# Designing a minibinder for an acetyltransferase (GNAT) family protein

Target sequence: MALQLIDYQHQYQPYFEKLNKAWLEKYFTVEPLDKWVLENPEEALLQHGGKIYFVTLNGAIVGTVALRFIEDGVYEMTKMAVDFNCHGAGAGQFLCQSAIDKAREMGMEKLMLWSNRVLENAIHIYRKLGFIEVPVVKGAYGRADIQMEINFK

Starting binder: QDLLRSLRNFEYFPPEMQREMRRIIEELERRGASEREIMRAVHEYWLRSTGDYYRAYRRRRSSR

Here is the predicted structure of the unmutated complex.
Amino acid sequence: MALQLIDYQHQYQPYFEKLNKAWLEKYFTVEPLDKWVLENPEEALLQHGGKIYFVTLNGAIVGTVALRFIEDGVYEMTKMAVDFNCHGAGAGQFLCQSAIDKAREMGMEKLMLWSNRVLENAIHIYRKLGFIEVPVVKGAYGRADIQMEINFK
Amino acid sequence: QDLLRSLRNFEYFPPEMQREMRRIIEELERRGASEREIMRAVHEYWLRSTGDYYRAYRRRRSSR
């Protein structure tokens, strides 16, 4: 079983949209700002200095994550989604670790995320990989009740 | 409309952000802008506001 990280290409946009919409619809709802970003990731994320990655399992795309620019040296890890049919392969942890590695390679000072405490497995992975819980700054996402960060400096 | 109603019901945006998003939507609707143009503008406002969230977070941490 081979997990591999690949960079965004335009032809992969439908996977970014589909995986995230399916994830949001299962746990929450697709909000208007989410819909805009997922349908227009090049304009919404990449043109503002962001990055999008995918994970493949045996050549098939099974997950995605974005790094969104906040300000110099500070990015958000966001829009992380893994195919629900991808059980036991470790794709979520691989994707999270890969995003951290990319942030470090790019010289970021801080990587942040917003999440929800009902997502217990995801939060466990974030803590395992070095994210530390911080006080939540409301307003970024209505569904968020936890904020975490990892400092590279 | 459904888009504006959805954004207005988003209780967890700070009041200042809610007011500004509403102002942007209403002004662009008055000008006949498409839903796509409205969403682009609201999202660009949200992006600019991200620095404010980060600075508020830093001030809270620094002021202790």

All structures and binding effects here are computed, and experiments might show something different.

## Y12D

Problem: Binder loop residue Y12 rests against target G142. What does aspartate do here?

Solution: The mutation is predicted to be harmless but brings no gain, so the starting design remains the incumbent. D12 still meets G142, suggesting that this contact needs no aromatic ring.

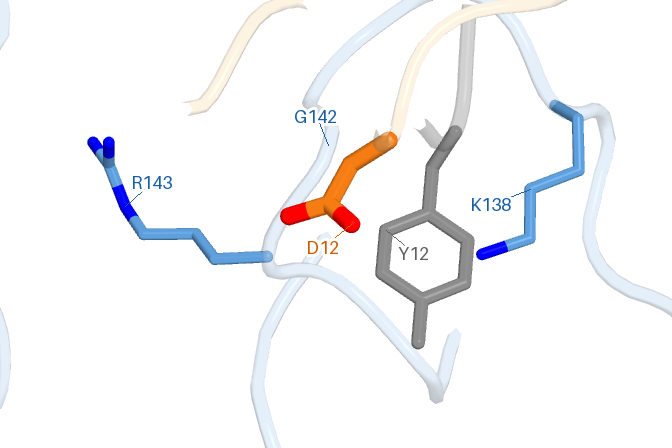
Y12D near target K138, G142 and R143, with the old side chain gray, the new one orange and target residues blue. Each close-up shows one of several predicted models, with close polar atoms joined by dashes; the text goes by what most predictions agree on, which may be fewer bonds.

## R40D

Problem: R40, in the binder's second helix, lies against target W36 and forms a salt bridge with target E43. What follows from reversing its charge?

Solution: Predicted affinity is far lower. The model cannot place the binder reliably, so new contacts are unknown. Aspartate probably replaces attraction to E43 with repulsion.

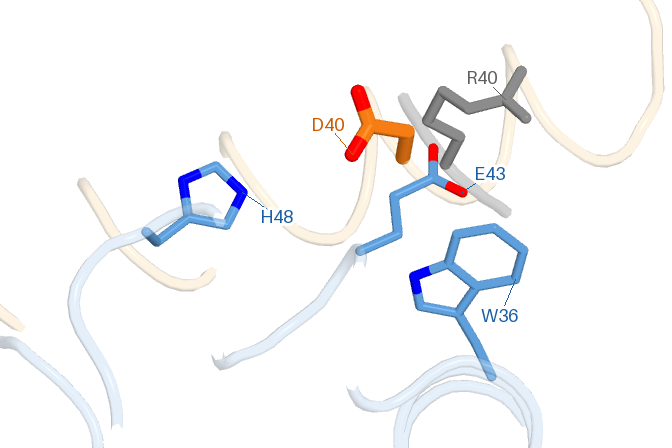
R40D with target W36, E43 and H48.

## Y12L and T50S

Problem: Binder Y12 touches target G142, while T50, in the second helix, hydrogen-bonds to target R68. How do leucine and serine compare?

Solution: The pair is predicted to be harmful. L12 still reaches G142, but S50 makes no lasting contact. Threonine's methyl group may help orient its hydroxyl toward R68, though neither mutation is tested alone.

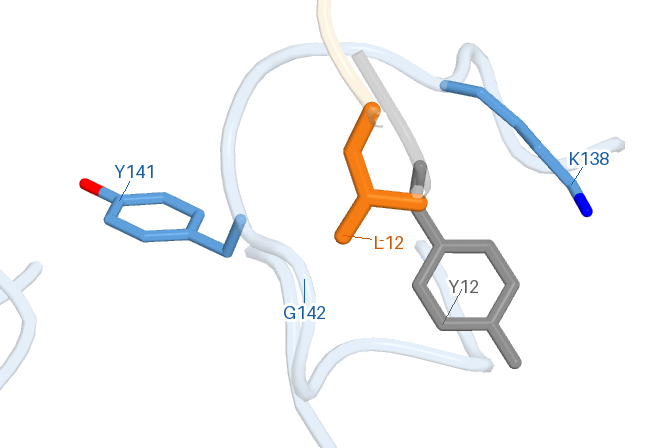
Y12L beside target K138, Y141 and G142.

## Y12E and R40K

Problem: Binder Y12 meets target G142, and binder R40 engages target W36 and E43. What happens with glutamate and lysine in their places?

Solution: Predicted affinity is lower. Both new residues keep their partners, including the salt bridge, but binder L3 leaves target P32 and binder R36 leaves target W36. A preserved charge may not preserve the surrounding fit, although either mutation could be responsible.

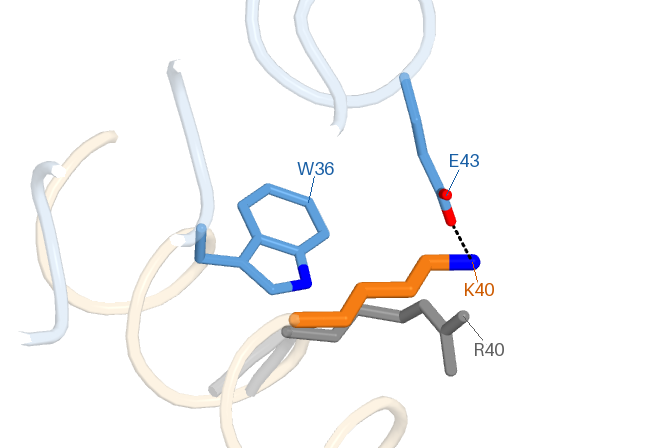
R40K with target W36 and E43.

## R36L

Problem: Binder R36, in the second helix, lies along target W36 and hydrogen-bonds to target N40. Does leucine suit this spot?

Solution: This mutation is predicted to be harmful. L36 only grazes the tryptophan and cannot form the hydrogen bond. Arginine probably fits because it combines reach with a polar tip.

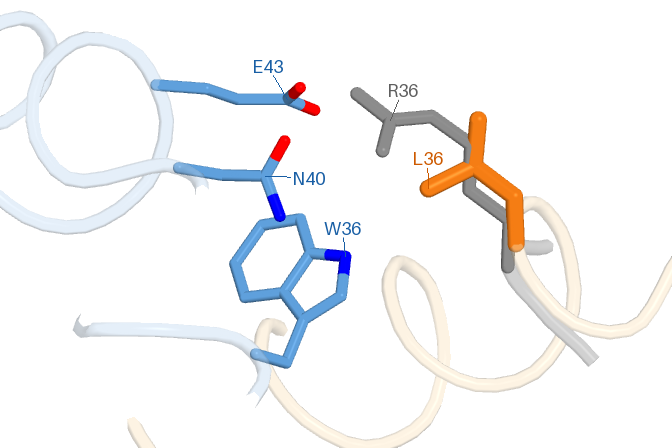
R36L near target W36, N40 and E43.

## R36A

Problem: How does the much smaller alanine fare in place of binder R36, with its contacts to target W36 and N40?

Solution: The design has lower predicted affinity. A36 scarcely reaches W36, and binder T50 loses its hydrogen bond to target R68. As with leucine, the likely cost is losing both packing and the bond to N40.

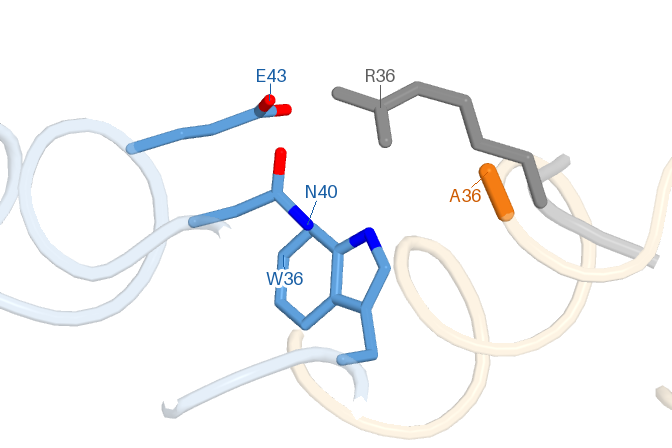
R36A near target W36, N40 and E43.

## S6L

Problem: Binder loop residue S6 only brushes target P32. What does a larger, nonpolar leucine do?

Solution: Predicted affinity is about the same, and the incumbent stays. L6 settles against P32 while binder L3 and L7 lose it, so the mutation seems to trade contacts without adding to them.

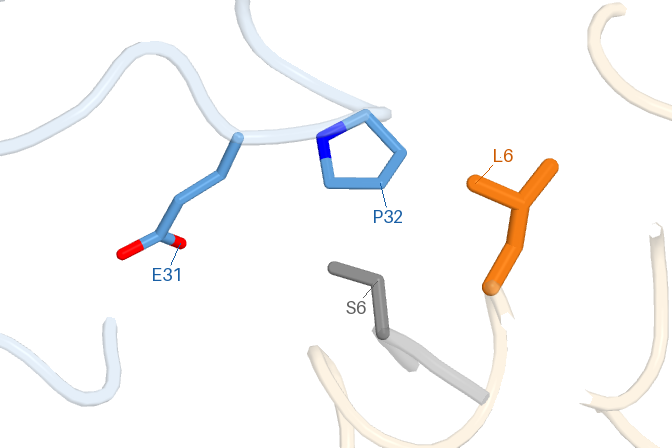
S6L beside target E31 and P32.

## M39F

Problem: M39, in the binder's second helix, nestles against target P32, L33 and W36. How does phenylalanine compare?

Solution: The swap is predicted to be harmful. F39 keeps P32 and W36 but misses L33. Binder L3 also leaves P32, and binder T50 loses its bond to target R68. Flexible methionine may follow this surface better than a rigid ring.

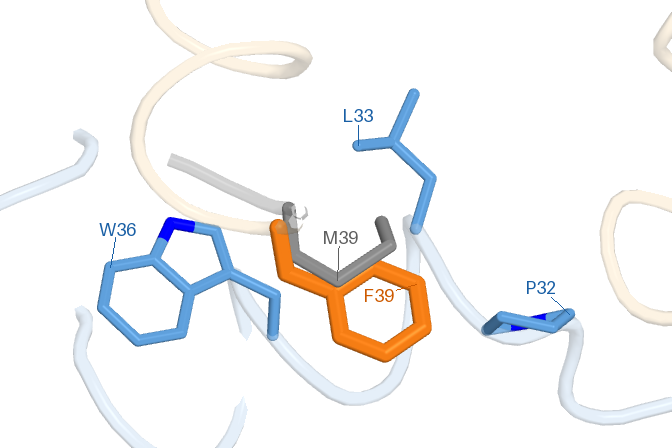
M39F with target P32, L33 and W36.

## G51E

Problem: G51, in the binder's second helix, has only slight contact with target I70 and E71. What does glutamate change?

Solution: The mutation is predicted to be harmless, with no benefit, and is not kept. E51 stays on the fringe of both residues, probably too peripheral for its charge to matter.

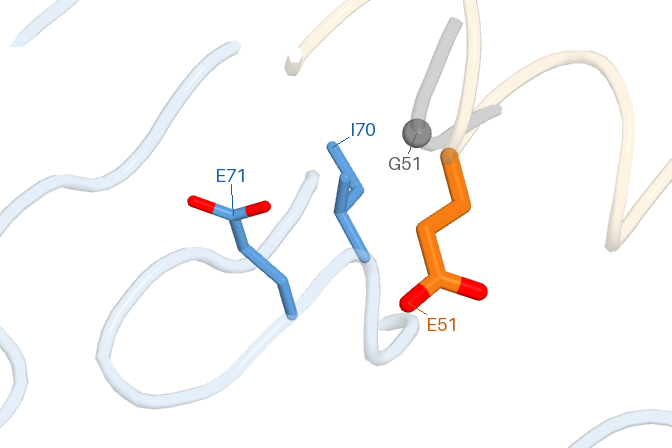
G51E near target I70 and E71.

## Y53Q

Problem: Binder Y53, in the second helix, rests on target loop residue V137. What is the effect of glutamine?

Solution: Y53Q is predicted to be helpful, and this design becomes the incumbent. Q53 only skims V137 and K138, and binder H43 loses target L33, so the contacts do not explain the gain.

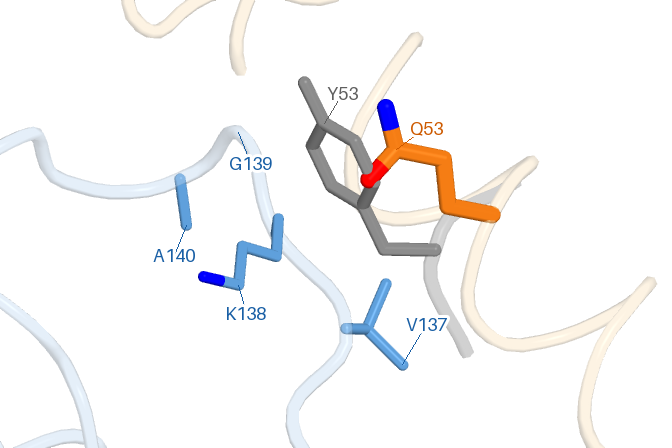
Y53Q beside target V137, K138, G139 and A140.

## M39L and R40Y

Problem: In the incumbent, M39 touches target P32 and W36, while R40 touches W36 and pairs with target E43. How do leucine and tyrosine perform?

Solution: Predicted affinity is much lower. L39 retains only W36. Y40 lies against W36 and E43 but cannot form the salt bridge. New contacts elsewhere, including a hydrogen bond from binder E44 to target H48, do not compensate. The missing charge is a plausible cause, though M39L may contribute.

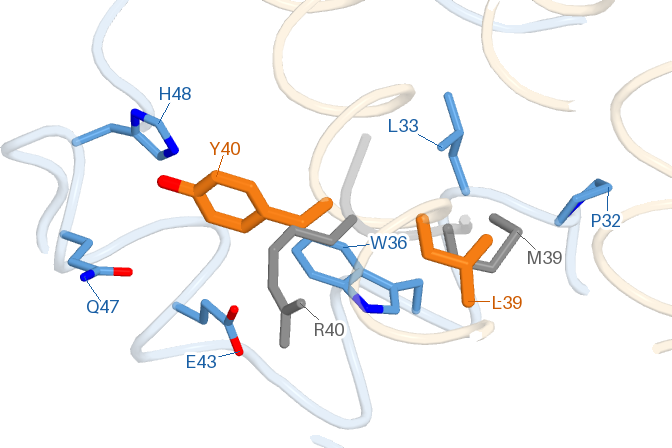
M39L and R40Y with target P32, L33, W36, E43, Q47 and H48.

## W46Y

Problem: W46, in the binder's second helix, sits among target L33, R68, A140 and Y141 and hydrogen-bonds to the A140 backbone. Can tyrosine take its place?

Solution: The mutation is predicted to be very harmful. Y46 makes only glancing contact with A140 and Y141, and the hydrogen bond is gone. Tryptophan's larger ring system and NH group probably let it fill the site and bond at once.

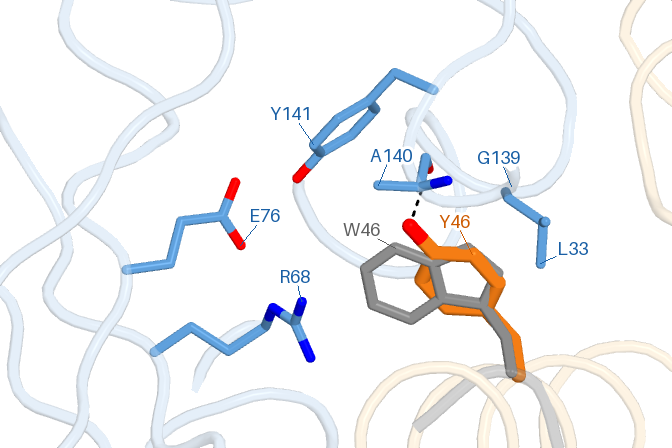
W46Y among target L33, R68, E76, G139, A140 and Y141.

## F10I

Problem: Binder loop residue F10 leans on target E31. What does isoleucine do here?

Solution: Predicted affinity is essentially unchanged, so the incumbent stands. I10 contacts target P32 instead, apparently an even exchange.

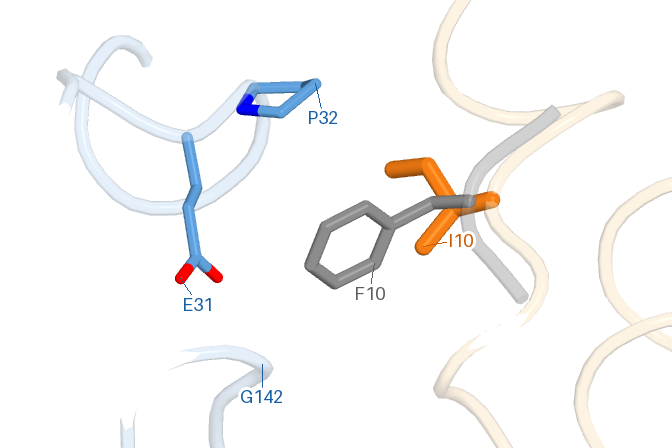
F10I near target E31, P32 and G142.

## L7F and R58K

Problem: Binder loop residue L7 touches target P32, and R58, in the second helix, forms a salt bridge with target E71. What do phenylalanine and lysine bring?

Solution: Predicted affinity is higher, and both mutations join Y53Q in the new incumbent. F7 covers target P32 and L33, while K58 keeps the salt bridge. Binder R8 now meets target T29, and the backbones of binder R8 and N9 hydrogen-bond to target E31. Some contacts disappear, including binder F10 with E31 and binder L47 with target R68. The ring may seat the loop better, but the credit belongs to the pair.

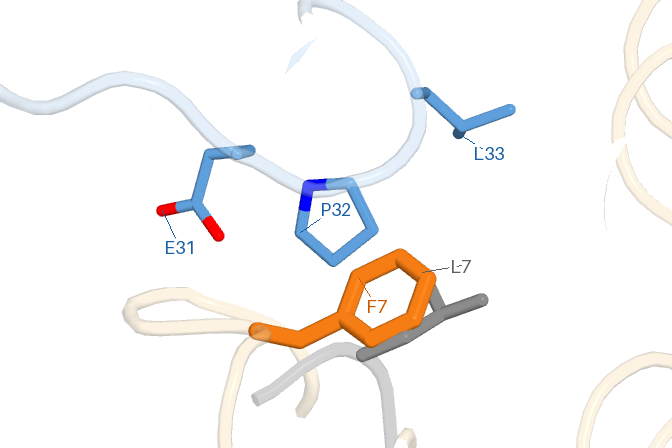
L7F with target E31, P32 and L33, the old binder laid onto the new pose.

## F7M and K58I

Problem: The incumbent's F7 spans target P32 and L33, and its K58 pairs with target E71. How do methionine and isoleucine compare?

Solution: Together they are predicted to be harmful. M7 holds only P32, and I58 gives up the salt bridge and just grazes target K110. Binder R8 also leaves target T29, and binder R36 loses a salt bridge to target E43. Reduced packing, lost charge or both could be the cause.

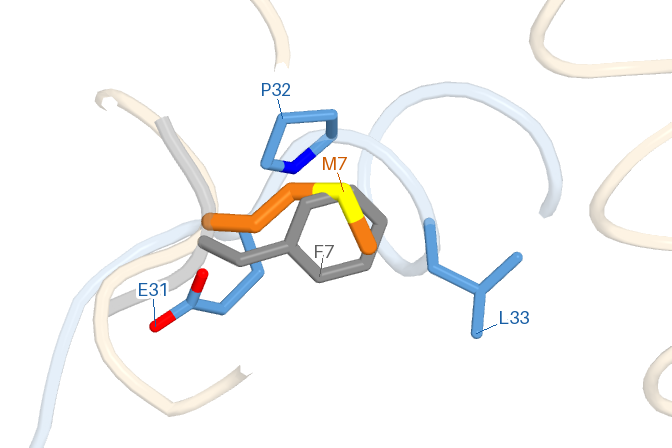
F7M with target E31, P32 and L33.

## W46Y and T50E

Problem: Binder W46 contacts target L33, R68, A140 and Y141 and bonds to the A140 backbone. Binder T50 bonds to R68 and touches A140. What happens when they become tyrosine and glutamate?

Solution: Predicted affinity is lower than the incumbent's. E50 forms a salt bridge with R68, and Y46 keeps L33 and the backbone bond, but its other packing is lost. Binder N9, F13 and M17 also lose contacts with target G142 or G139. Tyrosine again seems too small for the site. The drop is milder than with W46Y alone, but the incumbent has changed, so E50 cannot be credited.

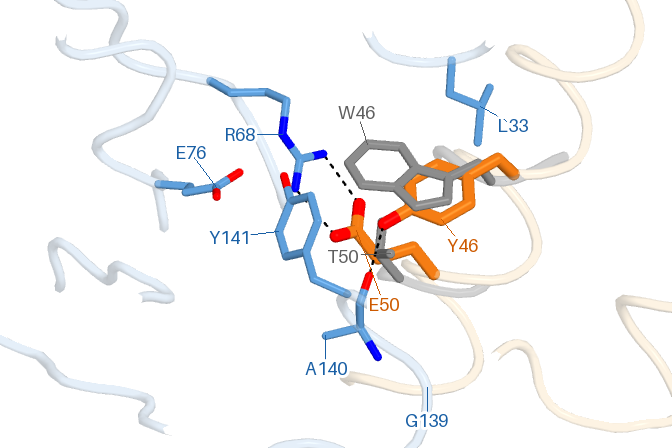
W46Y and T50E among target L33, R68, E76, G139, A140 and Y141.

## N9E and Y57W

Problem: Binder loop residue N9 hydrogen-bonds to target E31 through backbone and side chain, and touches target G142. Y57, in the second helix, rests on target V137. What do glutamate and tryptophan do?

Solution: The pair is predicted to be harmless but no improvement, and the incumbent stays. E9 keeps the backbone bond and gains a bond to the G142 backbone, yet brings its negative charge near target E31 and D34. W57 extends to target V134, while binder R8 loses target T29 and binder R36 its salt bridge to target E43. Gains and losses may cancel.

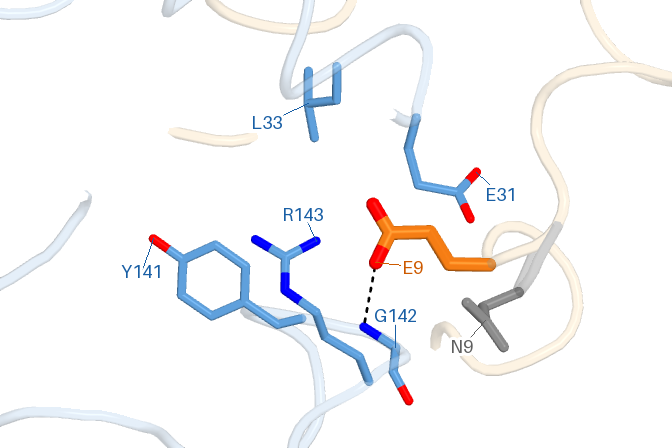
N9E near target E31, L33, Y141, G142 and R143.

## The resulting design

The best design carries L7F, Y53Q and R58K. Its predicted affinity is far higher than the starting binder's, and its interface is modelled with confidence.

Final binder: QDLLRSFRNFEYFPPEMQREMRRIIEELERRGASEREIMRAVHEYWLRSTGDQYRAYKRRRSSR

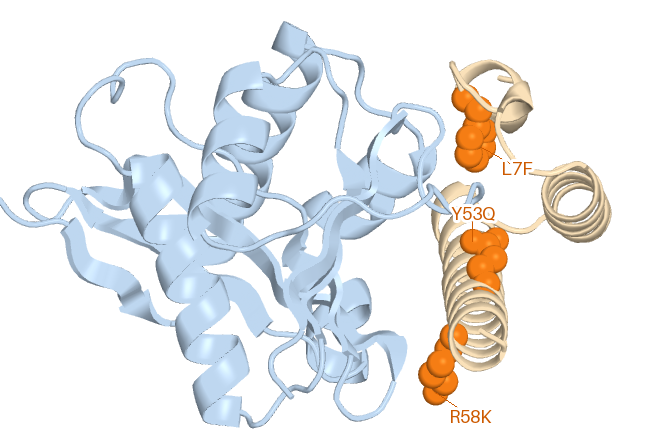
The final complex, with the target pale blue, the binder pale orange and side chains that differ from the start as orange spheres.

## What this target wants

The predictions favor a helix anchored by tryptophan at binder position 46, packed among target L33, R68, A140 and Y141. They also favor flexible methionine at 39 against target P32, L33 and W36, and arginines at 36 and 40, which lie on that tryptophan and reach target N40 and E43. Binder H43 and Y54 make broad contacts too, but are untested.

Other favored choices come from paired mutations and are less certain: threonine at binder position 50 for target R68, phenylalanine at 7 over target P32 and L33, and a positive charge at 58 for target E71. Glutamine is preferred to tyrosine at 53, for unclear reasons. Binder positions 6, 10, 12 and 51 each tolerate the single mutation tried.

Above all, the predictions argue against a negative charge at binder position 40 and a smaller ring at 46. They also disfavor short nonpolar side chains at 36 and a rigid ring at 39.